The target was an antitoxin, or possibly a single domain of one. The site addressed by the nanobody combined helical surface, much of it aromatic and aliphatic, with loops carrying prolines and charged side chains.

Target sequence: MEKPEVLWTRIEVNPRIMLGKPVIRGTRIPVELILRKLSEGATEEMLLEAYPHLTREDIRAALAFAAALLANEESLTL

Starting nanobody sequence: QVQLQESGGGLVQPGGSLRLSCAASGTIFRINAYGWYRQAPGKERELVASITNFGKKDYAESVEGRFTISRDNVKNTLYLQMNSLKPEDTAMYYCRDFLWGSWGQGTQVTVSS

Co-folded model of the target and the binder:
């Protein structure tokens, strides 16, 4: 499994694409969509079938990117 | 929280140059995308230039060829090189990150003879 930093190269943040929402590089598929589908019970295999341009590395990159965002968030209280 | 601090503004004559800097903290800089916006008195804030996390640059038509956005992922700093400045470039300039939507405090650029 690639290091999280290498996986981040698969995620693009571009204001001209989905108003800057993170997407899989070279696509308009948002990281949020991948996360939502996984949370609804989709497997990697189901996602790859539904989105033929995705790779397993792209799906793992979406997870790694989301984890990086959560690790970066500052919270004053919880 | 992302914190953004602009610097490098000032008064310059038409045809002159300035380099704006935006220091970023509170985020993993290299995964984020950034932009420079400007707001002239009585106008809405407008995107002037943007740079993706991979370094792809885009410019407003009014500044293309004169302004260059860049980023230094080691220093966590965003830059705007402004050449051939015109009076219509006079504005408060702001940097923004696109993942969190944070704004800096702004730096004034005034182009006047």
């Amino acid at each position: 499994m690639e290091k999280p930093e290498v996986l981040w190269t698969r995620i693009e943040v571009n204001p001209r694409i989905m108003l800057g929402k993170p997407v899989i590089r070279g696509t308009r598929i948002p990281v949020e969509l991948i996360l939502r589908k996984l949370s609804e019970g989709a497997t990697e295999e189901m996602l790859l079938e539904a989105y033929p341009h995705l790779t397993r590395e792209d799906i793992r990159a979406a997870l790694a990117f989301a984890a990086a965002l959560l690790a970066n968030e500052e919270s004053l209280t919880l | 929280q992302v914190q953004l601090q602009e610097s490098g503004g000032g008064l310059v004559q038409p045809g002159g140059s300035l380099r704006l800097s935006c220091a970023a903290s509170g985020t993993i800089f290299r995964i984020n995308a950034y932009g420079w916006y400007r707001q002239a008195p009585g106008k809405e804030r407008e995107l002037v230039a943007s740079i993706t996390n991979f370094g792809k640059k885009d410019y407003a038509e009014s500044v293309e060829g004169r302004f260059t956005i860049s980023r230094d992922n080691v220093k966590n700093t965003l830059y705007l090189q402004m050449n051939s400045l015109k009076p219509e470039d006079t504005a408060m300039y702001y940097c923004r990150d696109f993942l969190w939507g944070s704004w800096g405090q702004g730096t004034q650029v005034t182009v006047s003879s």

All structures and outcomes here were computed and describe predicted interface quality, with no experiment behind them. Residues are numbered sequentially along each chain, not by an antibody scheme.

In the starting model, the binder's CDR1 lay against target Trp8, Val13, Phe65 and Asn72. CDR2 followed the target loop from Ile11 to Arg16 and also reached Thr9 and Arg25, while CDR3 met target Val13, Pro15, Pro22, Phe65 and Leu69. Each round mutated the current lead, initially this starting design, and mutations were carried forward only if the variant came out ahead.

Round 1 tried Leu99Trp and Trp100Ile in CDR3, and the modelled interface deteriorated sharply. Binder Leu99 had rested against target Val13, Pro22 and Phe65, and Trp100 against target Leu69. The variant could not be placed reliably. Both positions stayed hydrophobic, so the distribution of bulk probably mattered, beyond nonpolar character alone.

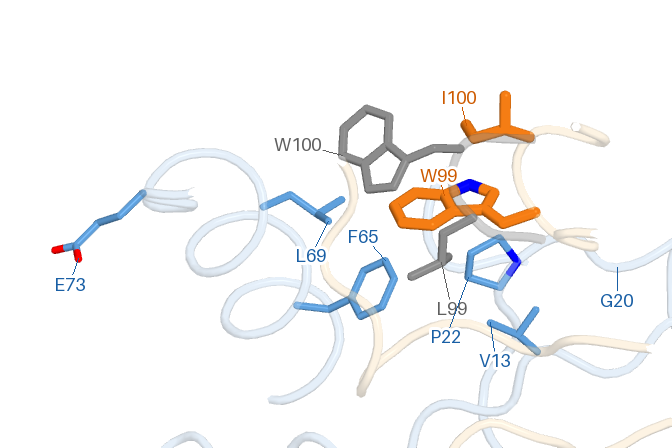
Leu99Trp and Trp100Ile, with old side chains in gray, new ones in orange, and target residues including Val13, Pro22, Phe65 and Leu69 in blue. In every panel, a dashed line is a polar contact in that particular model; the text counts only contacts that most of the models share.

Round 2 put Thr27Glu and Ile28Asp into CDR1 and came out behind in the prediction. Binder Thr27 had hydrogen-bonded to target Asn72, while Ile28 touched Trp8 and Asn72 and bonded to the latter through its backbone. No dependable pose emerged. Adjacent carboxylates may have been costly to strip of water beside a largely uncharged patch.

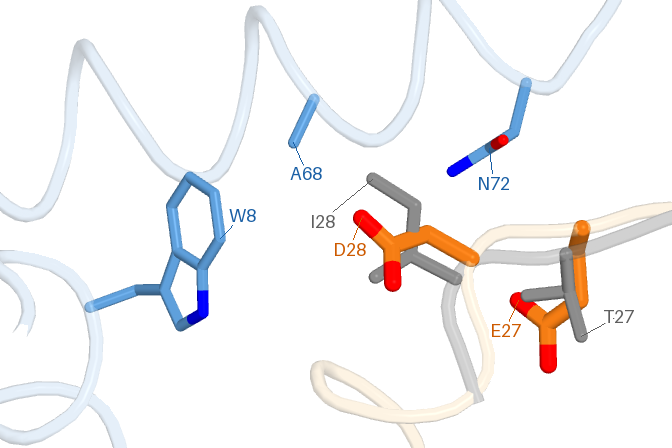
Thr27Glu and Ile28Asp beside target Trp8, Ala68 and Asn72.

In round 3, the CDR2 pair Asn53Asp and Phe54Tyr was predicted to be very harmful. Binder Asn53 had hydrogen-bonded to the backbone of target Ile11 and Val13, and Phe54 had lain across target Thr9, Ile11, Glu12 and Arg25. The variant's position was uncertain. Aspartate lacks the amide's hydrogen-bond donor and would add negative charge near target Glu12, a plausible cause, though the tyrosine may have contributed.

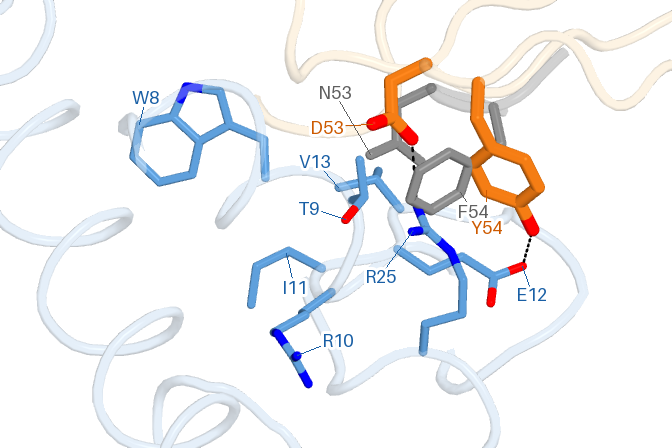
Asn53Asp and Phe54Tyr with target Thr9, Ile11, Glu12, Val13 and Arg25.

Round 4 combined Ile28Gly in CDR1 with Lys56Leu in CDR2, and the modelled interface deteriorated. Glycine removed the side chain that had met target Trp8 and Asn72, whereas binder Lys56 had no consistent partner to lose. Lost packing and a floppier CDR1 seemed the likelier explanation, but there was no trustworthy pose to check.

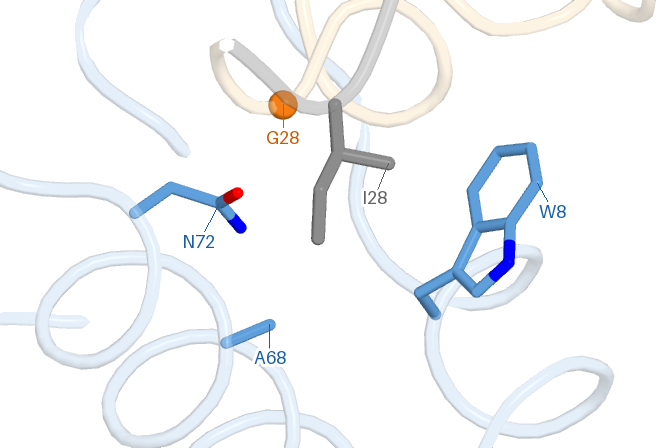
Ile28Gly near target Trp8, Ala68 and Asn72.

With Ala33Tyr in CDR1 and Ser50Asn in CDR2, round 5 fell far behind in the prediction. Binder Ala33 had sat against target Val13, and Ser50 had just grazed target Pro15. The variant found no convincing placement. Both mutations enlarged small residues facing the target loop and may have crowded it.

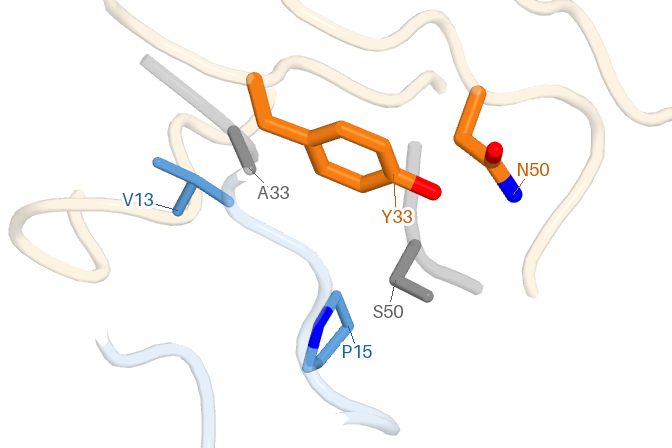
Ala33Tyr and Ser50Asn with target Val13 and Pro15.

Round 6 tried Ile28Leu and Ile31Leu in CDR1, and the modelled interface improved. Binder Leu28 kept contact with target Asn72 but exchanged Trp8 for Leu69 and gave up the backbone hydrogen bond. Leu31 met target Trp8 and Phe65, as the isoleucine had. Leucine has the same size and nonpolar character but branches farther from the backbone, which may have fitted the helices better. Neither mutation was tested alone, and both entered the current lead.

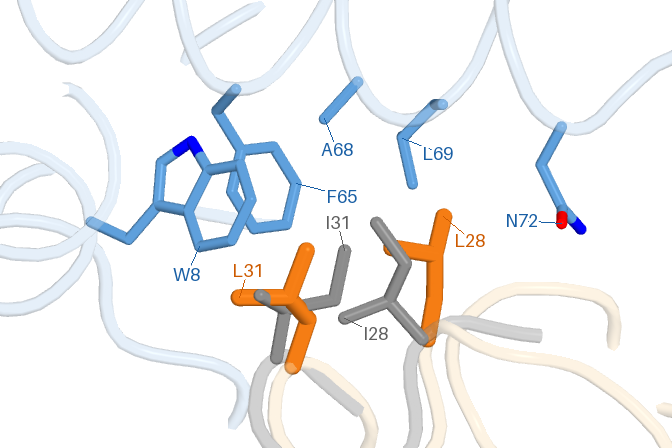
Ile28Leu and Ile31Leu with target Trp8, Phe65, Ala68, Leu69 and Asn72.

Round 7 paired Asn53Asp with Phe54Ile and came out far behind the current lead in the prediction. With no reliable pose, neither binder Asn53's bonds to the target backbone nor Phe54's broad contact could be traced. Aspartate had now fared badly with different partners, hinting that the amide mattered, although position 54 had changed each time too.

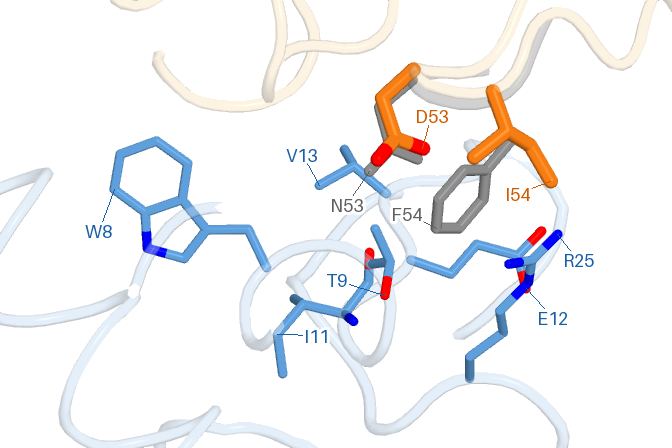
Asn53Asp and Phe54Ile, laid onto the earlier design's pose, with target Ile11, Glu12, Val13 and Arg25.

Leu31Asn in CDR1 and Thr52Gln in CDR2, the mutations of round 8, were together predicted to be strongly harmful. Binder Leu31 had covered target Trp8 and Phe65, and Thr52 had touched target Asn14. The new complex was poorly defined. A polar amide probably suited the aromatic rings badly, and glutamine may have been too long for its spot.

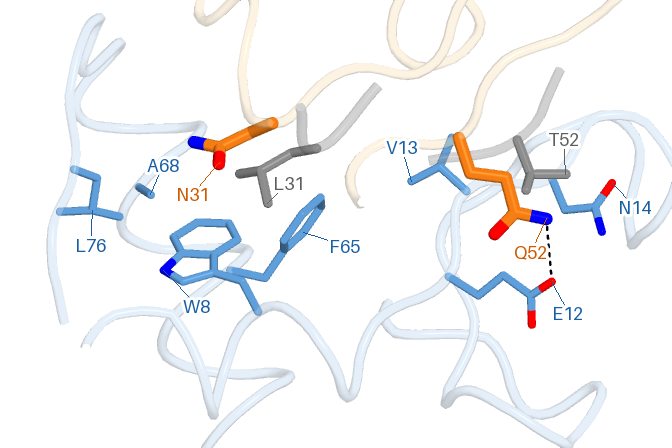
Leu31Asn and Thr52Gln with target Trp8, Val13, Asn14 and Phe65.

Round 9 made Phe54Tyr and Asp58Asn in CDR2, and the modelled interface deteriorated. Binder Tyr54 gained a hydrogen bond to target Glu12 and still touched Arg25, but lost Thr9 and Ile11. Asn58 stayed against target Arg16, with a hydrogen bond replacing the salt bridge. The new polar contacts apparently did not repay the lost packing, the lost charge pairing, or both.

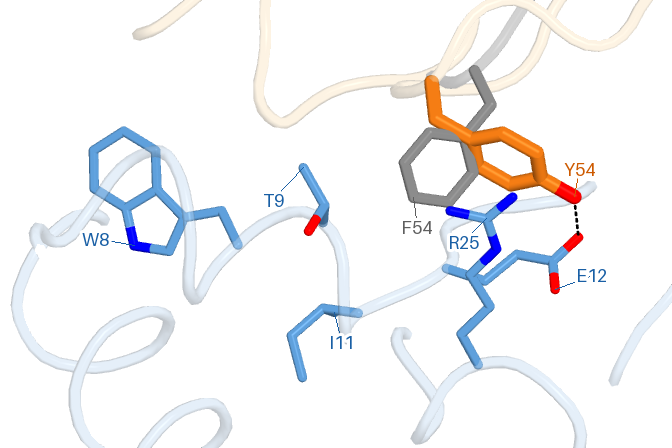
Phe54Tyr among target Thr9, Ile11, Glu12 and Arg25.

In round 10, Asn53Tyr in CDR2 and Phe98His in CDR3 left the design far behind in the prediction. Binder Asn53 had bonded to the target loop's backbone, and Phe98 had leaned on target Pro15. No credible arrangement replaced these contacts. Tyrosine presumably could not reproduce the amide's geometry, and histidine offers proline a smaller, more polar ring.

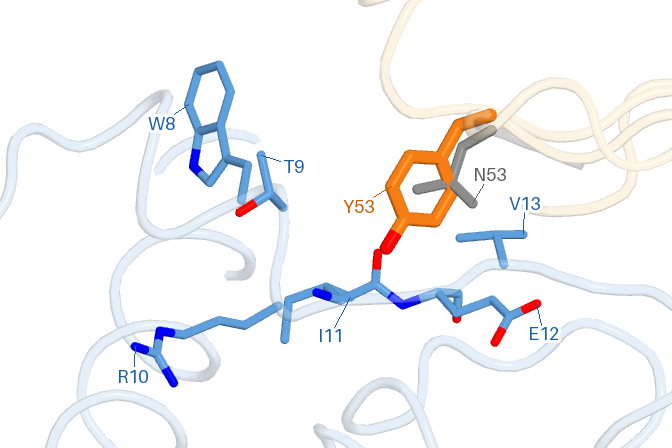
Asn53Tyr, superimposed on the earlier design's pose, with target Trp8, Ile11, Glu12 and Val13.

Round 11 introduced Asp58Tyr in CDR2 and Leu99Gln in CDR3, and the modelled interface deteriorated greatly. The first removed the charge that had paired with target Arg16, and the second put a polar group where leucine had met target Val13, Pro22 and Phe65. Either could explain why the variant had no settled position.

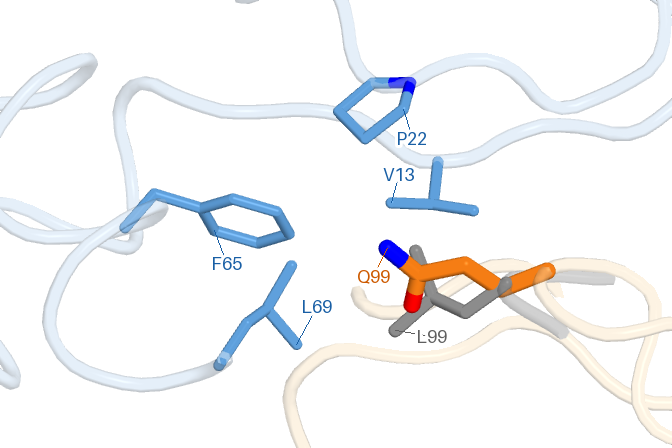
Leu99Gln with target Val13, Pro22, Phe65 and Leu69.

Round 12 tested Leu28Ala with Asn53Ile, a combination predicted to be very harmful. Binder Leu28 had reached target Leu69 and Asn72, probably too far for alanine. Isoleucine has no side-chain group to take over Asn53's hydrogen bonds to target Ile11 and Val13. The model was too uncertain to show new contacts.

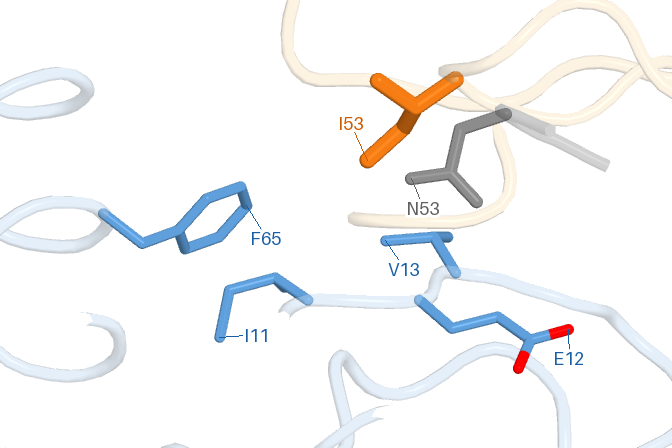
Asn53Ile beside target Ile11, Glu12, Val13 and Phe65.

Round 13 put Thr52Ser and Lys56Asp into CDR2 and came out ahead in the prediction. Binder Ser52 touched target Asn14 just as threonine had, and binder Ala33 gained contact with target Pro15. Asp56, replacing a lysine with no regular partner, lay near the like charge of target Glu12, which would ordinarily be unfavorable. Losing a methyl group may have let the loops settle closer, but the contacts did not clearly explain the gain. Both mutations joined the current lead.

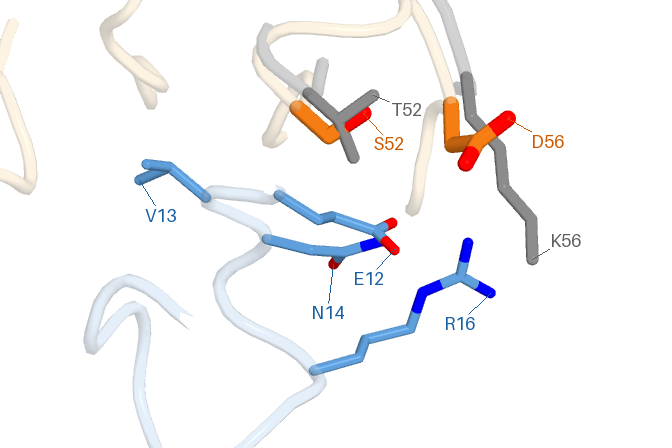
Thr52Ser and Lys56Asp with target Glu12, Val13, Asn14 and Arg16.

After Ser52Ala in CDR2 and Trp100Asn in CDR3 in round 14, the modelled interface deteriorated. Binder Ala52 preserved the contact with target Asn14. Trp100, however, had by now covered target Leu69 and Glu73 and hydrogen-bonded to the latter, whereas asparagine merely brushed Glu73. Binder Arg30 picked up a contact with target Trp8. Losing the indole seemed the main cost, though the serine hydroxyl may also have counted.

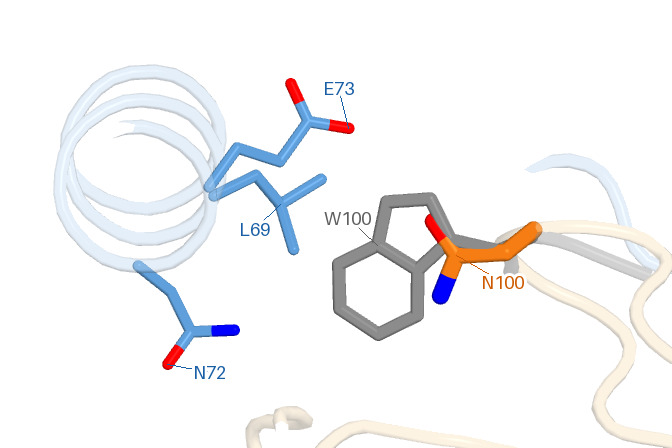
Trp100Asn near target Leu69, Asn72 and Glu73.

Round 15 combined Ala33Leu with Asn53Tyr and came out far behind in the prediction. Binder Ala33 had fitted against target Val13 and Pro15, and Asn53 had bonded to the same loop, including a backbone-to-backbone link with Val13. The variant could not be docked with confidence, perhaps because the added bulk held the backbones apart.

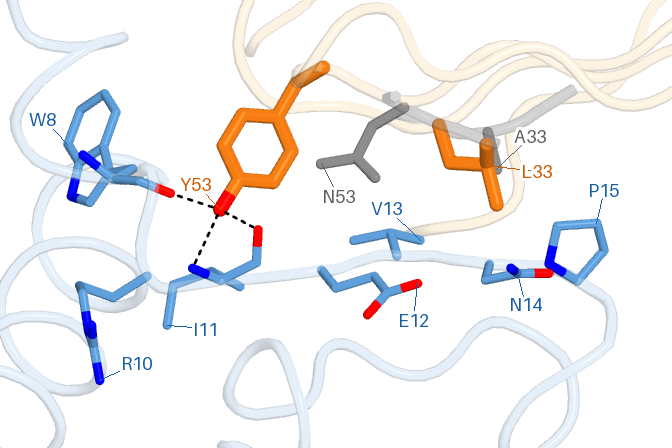
Ala33Leu and Asn53Tyr along target Ile11, Glu12, Val13, Asn14 and Pro15.

In round 16, Thr27Leu in CDR1 and Asp58Lys in CDR2 were jointly predicted to be harmful. Binder Thr27 had only skimmed target Asn72, and Leu27 formed a backbone hydrogen bond to it. Lys58 lay against target Arg16, as Asp58 had, by then without its salt bridge. Binder Asp56 left target Glu12 for a hydrogen bond to Asn14 and a salt bridge with Arg16, and the backbone of binder Lys57 also bonded to Arg16. These gains did not account for the outcome; placing a positive charge beside the arginine may have outweighed them.

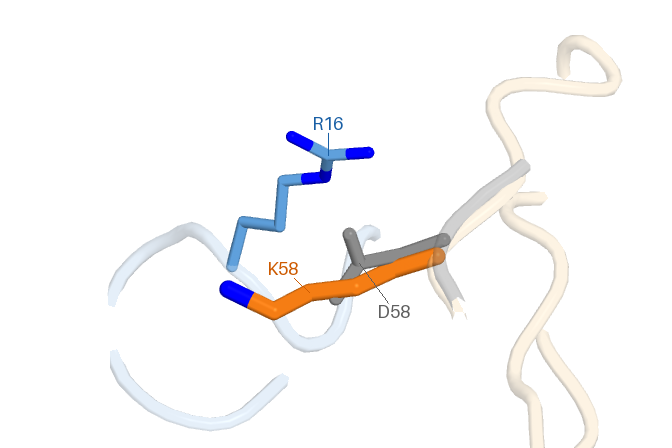
Asp58Lys next to target Arg16.

Round 17 tried Asn53Gly and Asp56Phe in CDR2, and the modelled interface deteriorated severely. Phenylalanine removed the negative charge near target Glu12, but glycine removed the side chain that had engaged the target loop at Ile11, Glu12 and Val13. No clear pose remained. The missing amide was the more obvious suspect, although it was not isolated.

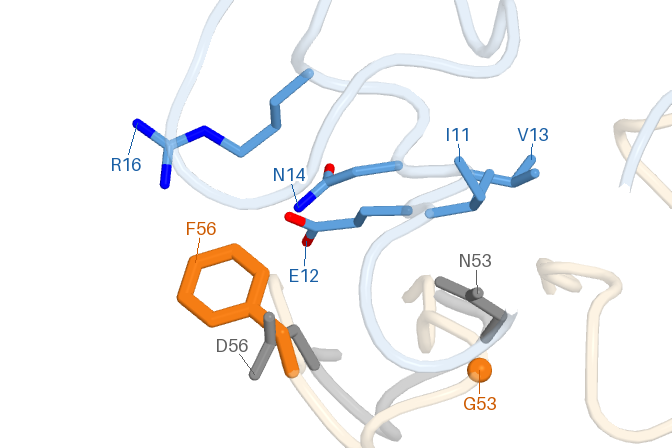
Asn53Gly and Asp56Phe with target Ile11, Glu12, Val13 and Arg16.

The CDR2 mutations Ser50Asp and Asn53Arg put round 18 behind in the prediction. Binder Asp50 kept serine's contact with target Pro15 and added a salt bridge to Arg16. Arg53 hydrogen-bonded to the backbone of target Trp8 and Ile11, stayed against Glu12 and Val13, and retained the main-chain link to Val13. Elsewhere, binder Trp100 lost its hydrogen bond to target Glu73. This setback was milder than the others involving position 53, possibly because arginine is flexible and can still donate hydrogen bonds to the backbone.

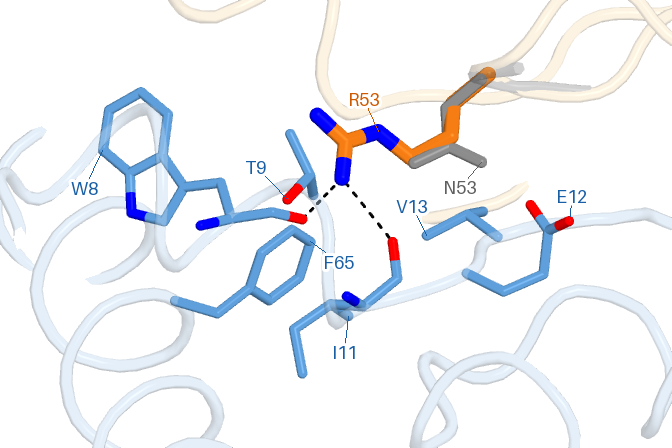
Asn53Arg with target Trp8, Ile11, Glu12 and Val13.

Round 19 paired Phe54Ile in CDR2 with Phe98Pro in CDR3, which was predicted to be highly harmful. The binder lost the ring that had spanned target Thr9, Ile11, Glu12 and Arg25, along with the ring on target Pro15, and its placement became unreliable. Smaller side chains probably left these surfaces uncovered, and proline may also have distorted CDR3.

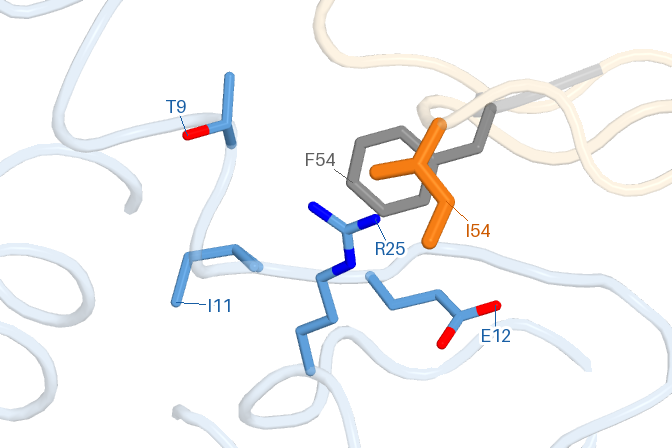
Phe54Ile among target Thr9, Ile11, Glu12 and Arg25.

The best design overall was the lead from round 13, carrying Ile28Leu, Ile31Leu, Thr52Ser and Lys56Asp. It came out far ahead of the starting nanobody in the prediction, although confidence in its modelled interface was only moderate.

Final nanobody sequence: QVQLQESGGGLVQPGGSLRLSCAASGTLFRLNAYGWYRQAPGKERELVASISNFGDKDYAESVEGRFTISRDNVKNTLYLQMNSLKPEDTAMYYCRDFLWGSWGQGTQVTVSS

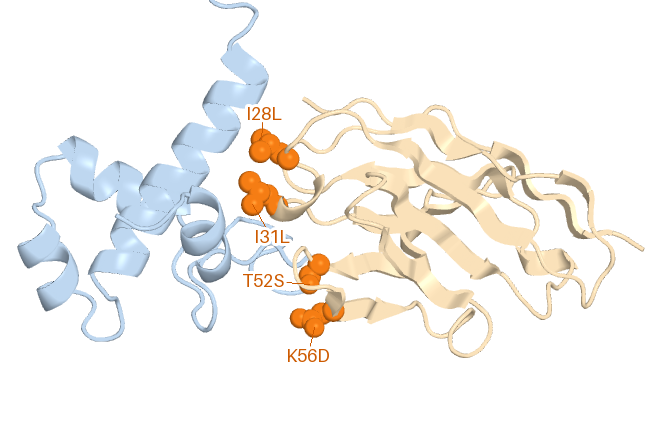
The whole final complex, with the target in pale blue, the binder in pale orange and the side chains that differ from the start as orange spheres.

Because mutations always came in pairs, the preferences of single positions remain inferences. Over the target's hydrophobic surface, the predictions favored well-fitted nonpolar side chains: binder Leu28 on target Ala68, Leu69 and Asn72, Leu31 on Trp8 and Phe65, and Leu99 on Val13, Pro22 and Phe65. They also favored keeping the binder's aromatic rings, with Phe54 across target Thr9, Ile11, Glu12 and Arg25, Phe98 on Pro15, and Trp100 on Leu69 and Glu73.

Along the target loop, the predictions favored binder Asn53 hydrogen-bonding to the backbone of Ile11 and Val13, with the small Ala33, Ser50 and Ser52 nearby. Aspartate was preferred at binder position 58, beside target Arg16, and was at least tolerated at 56. The models argued against replacing Asn53, enlarging those small residues, swapping the bulk between positions 99 and 100, or making the hydrophobic positions short or polar. Extra hydrogen bonds and salt bridges were not enough in themselves, since several variants gained them and still came out behind.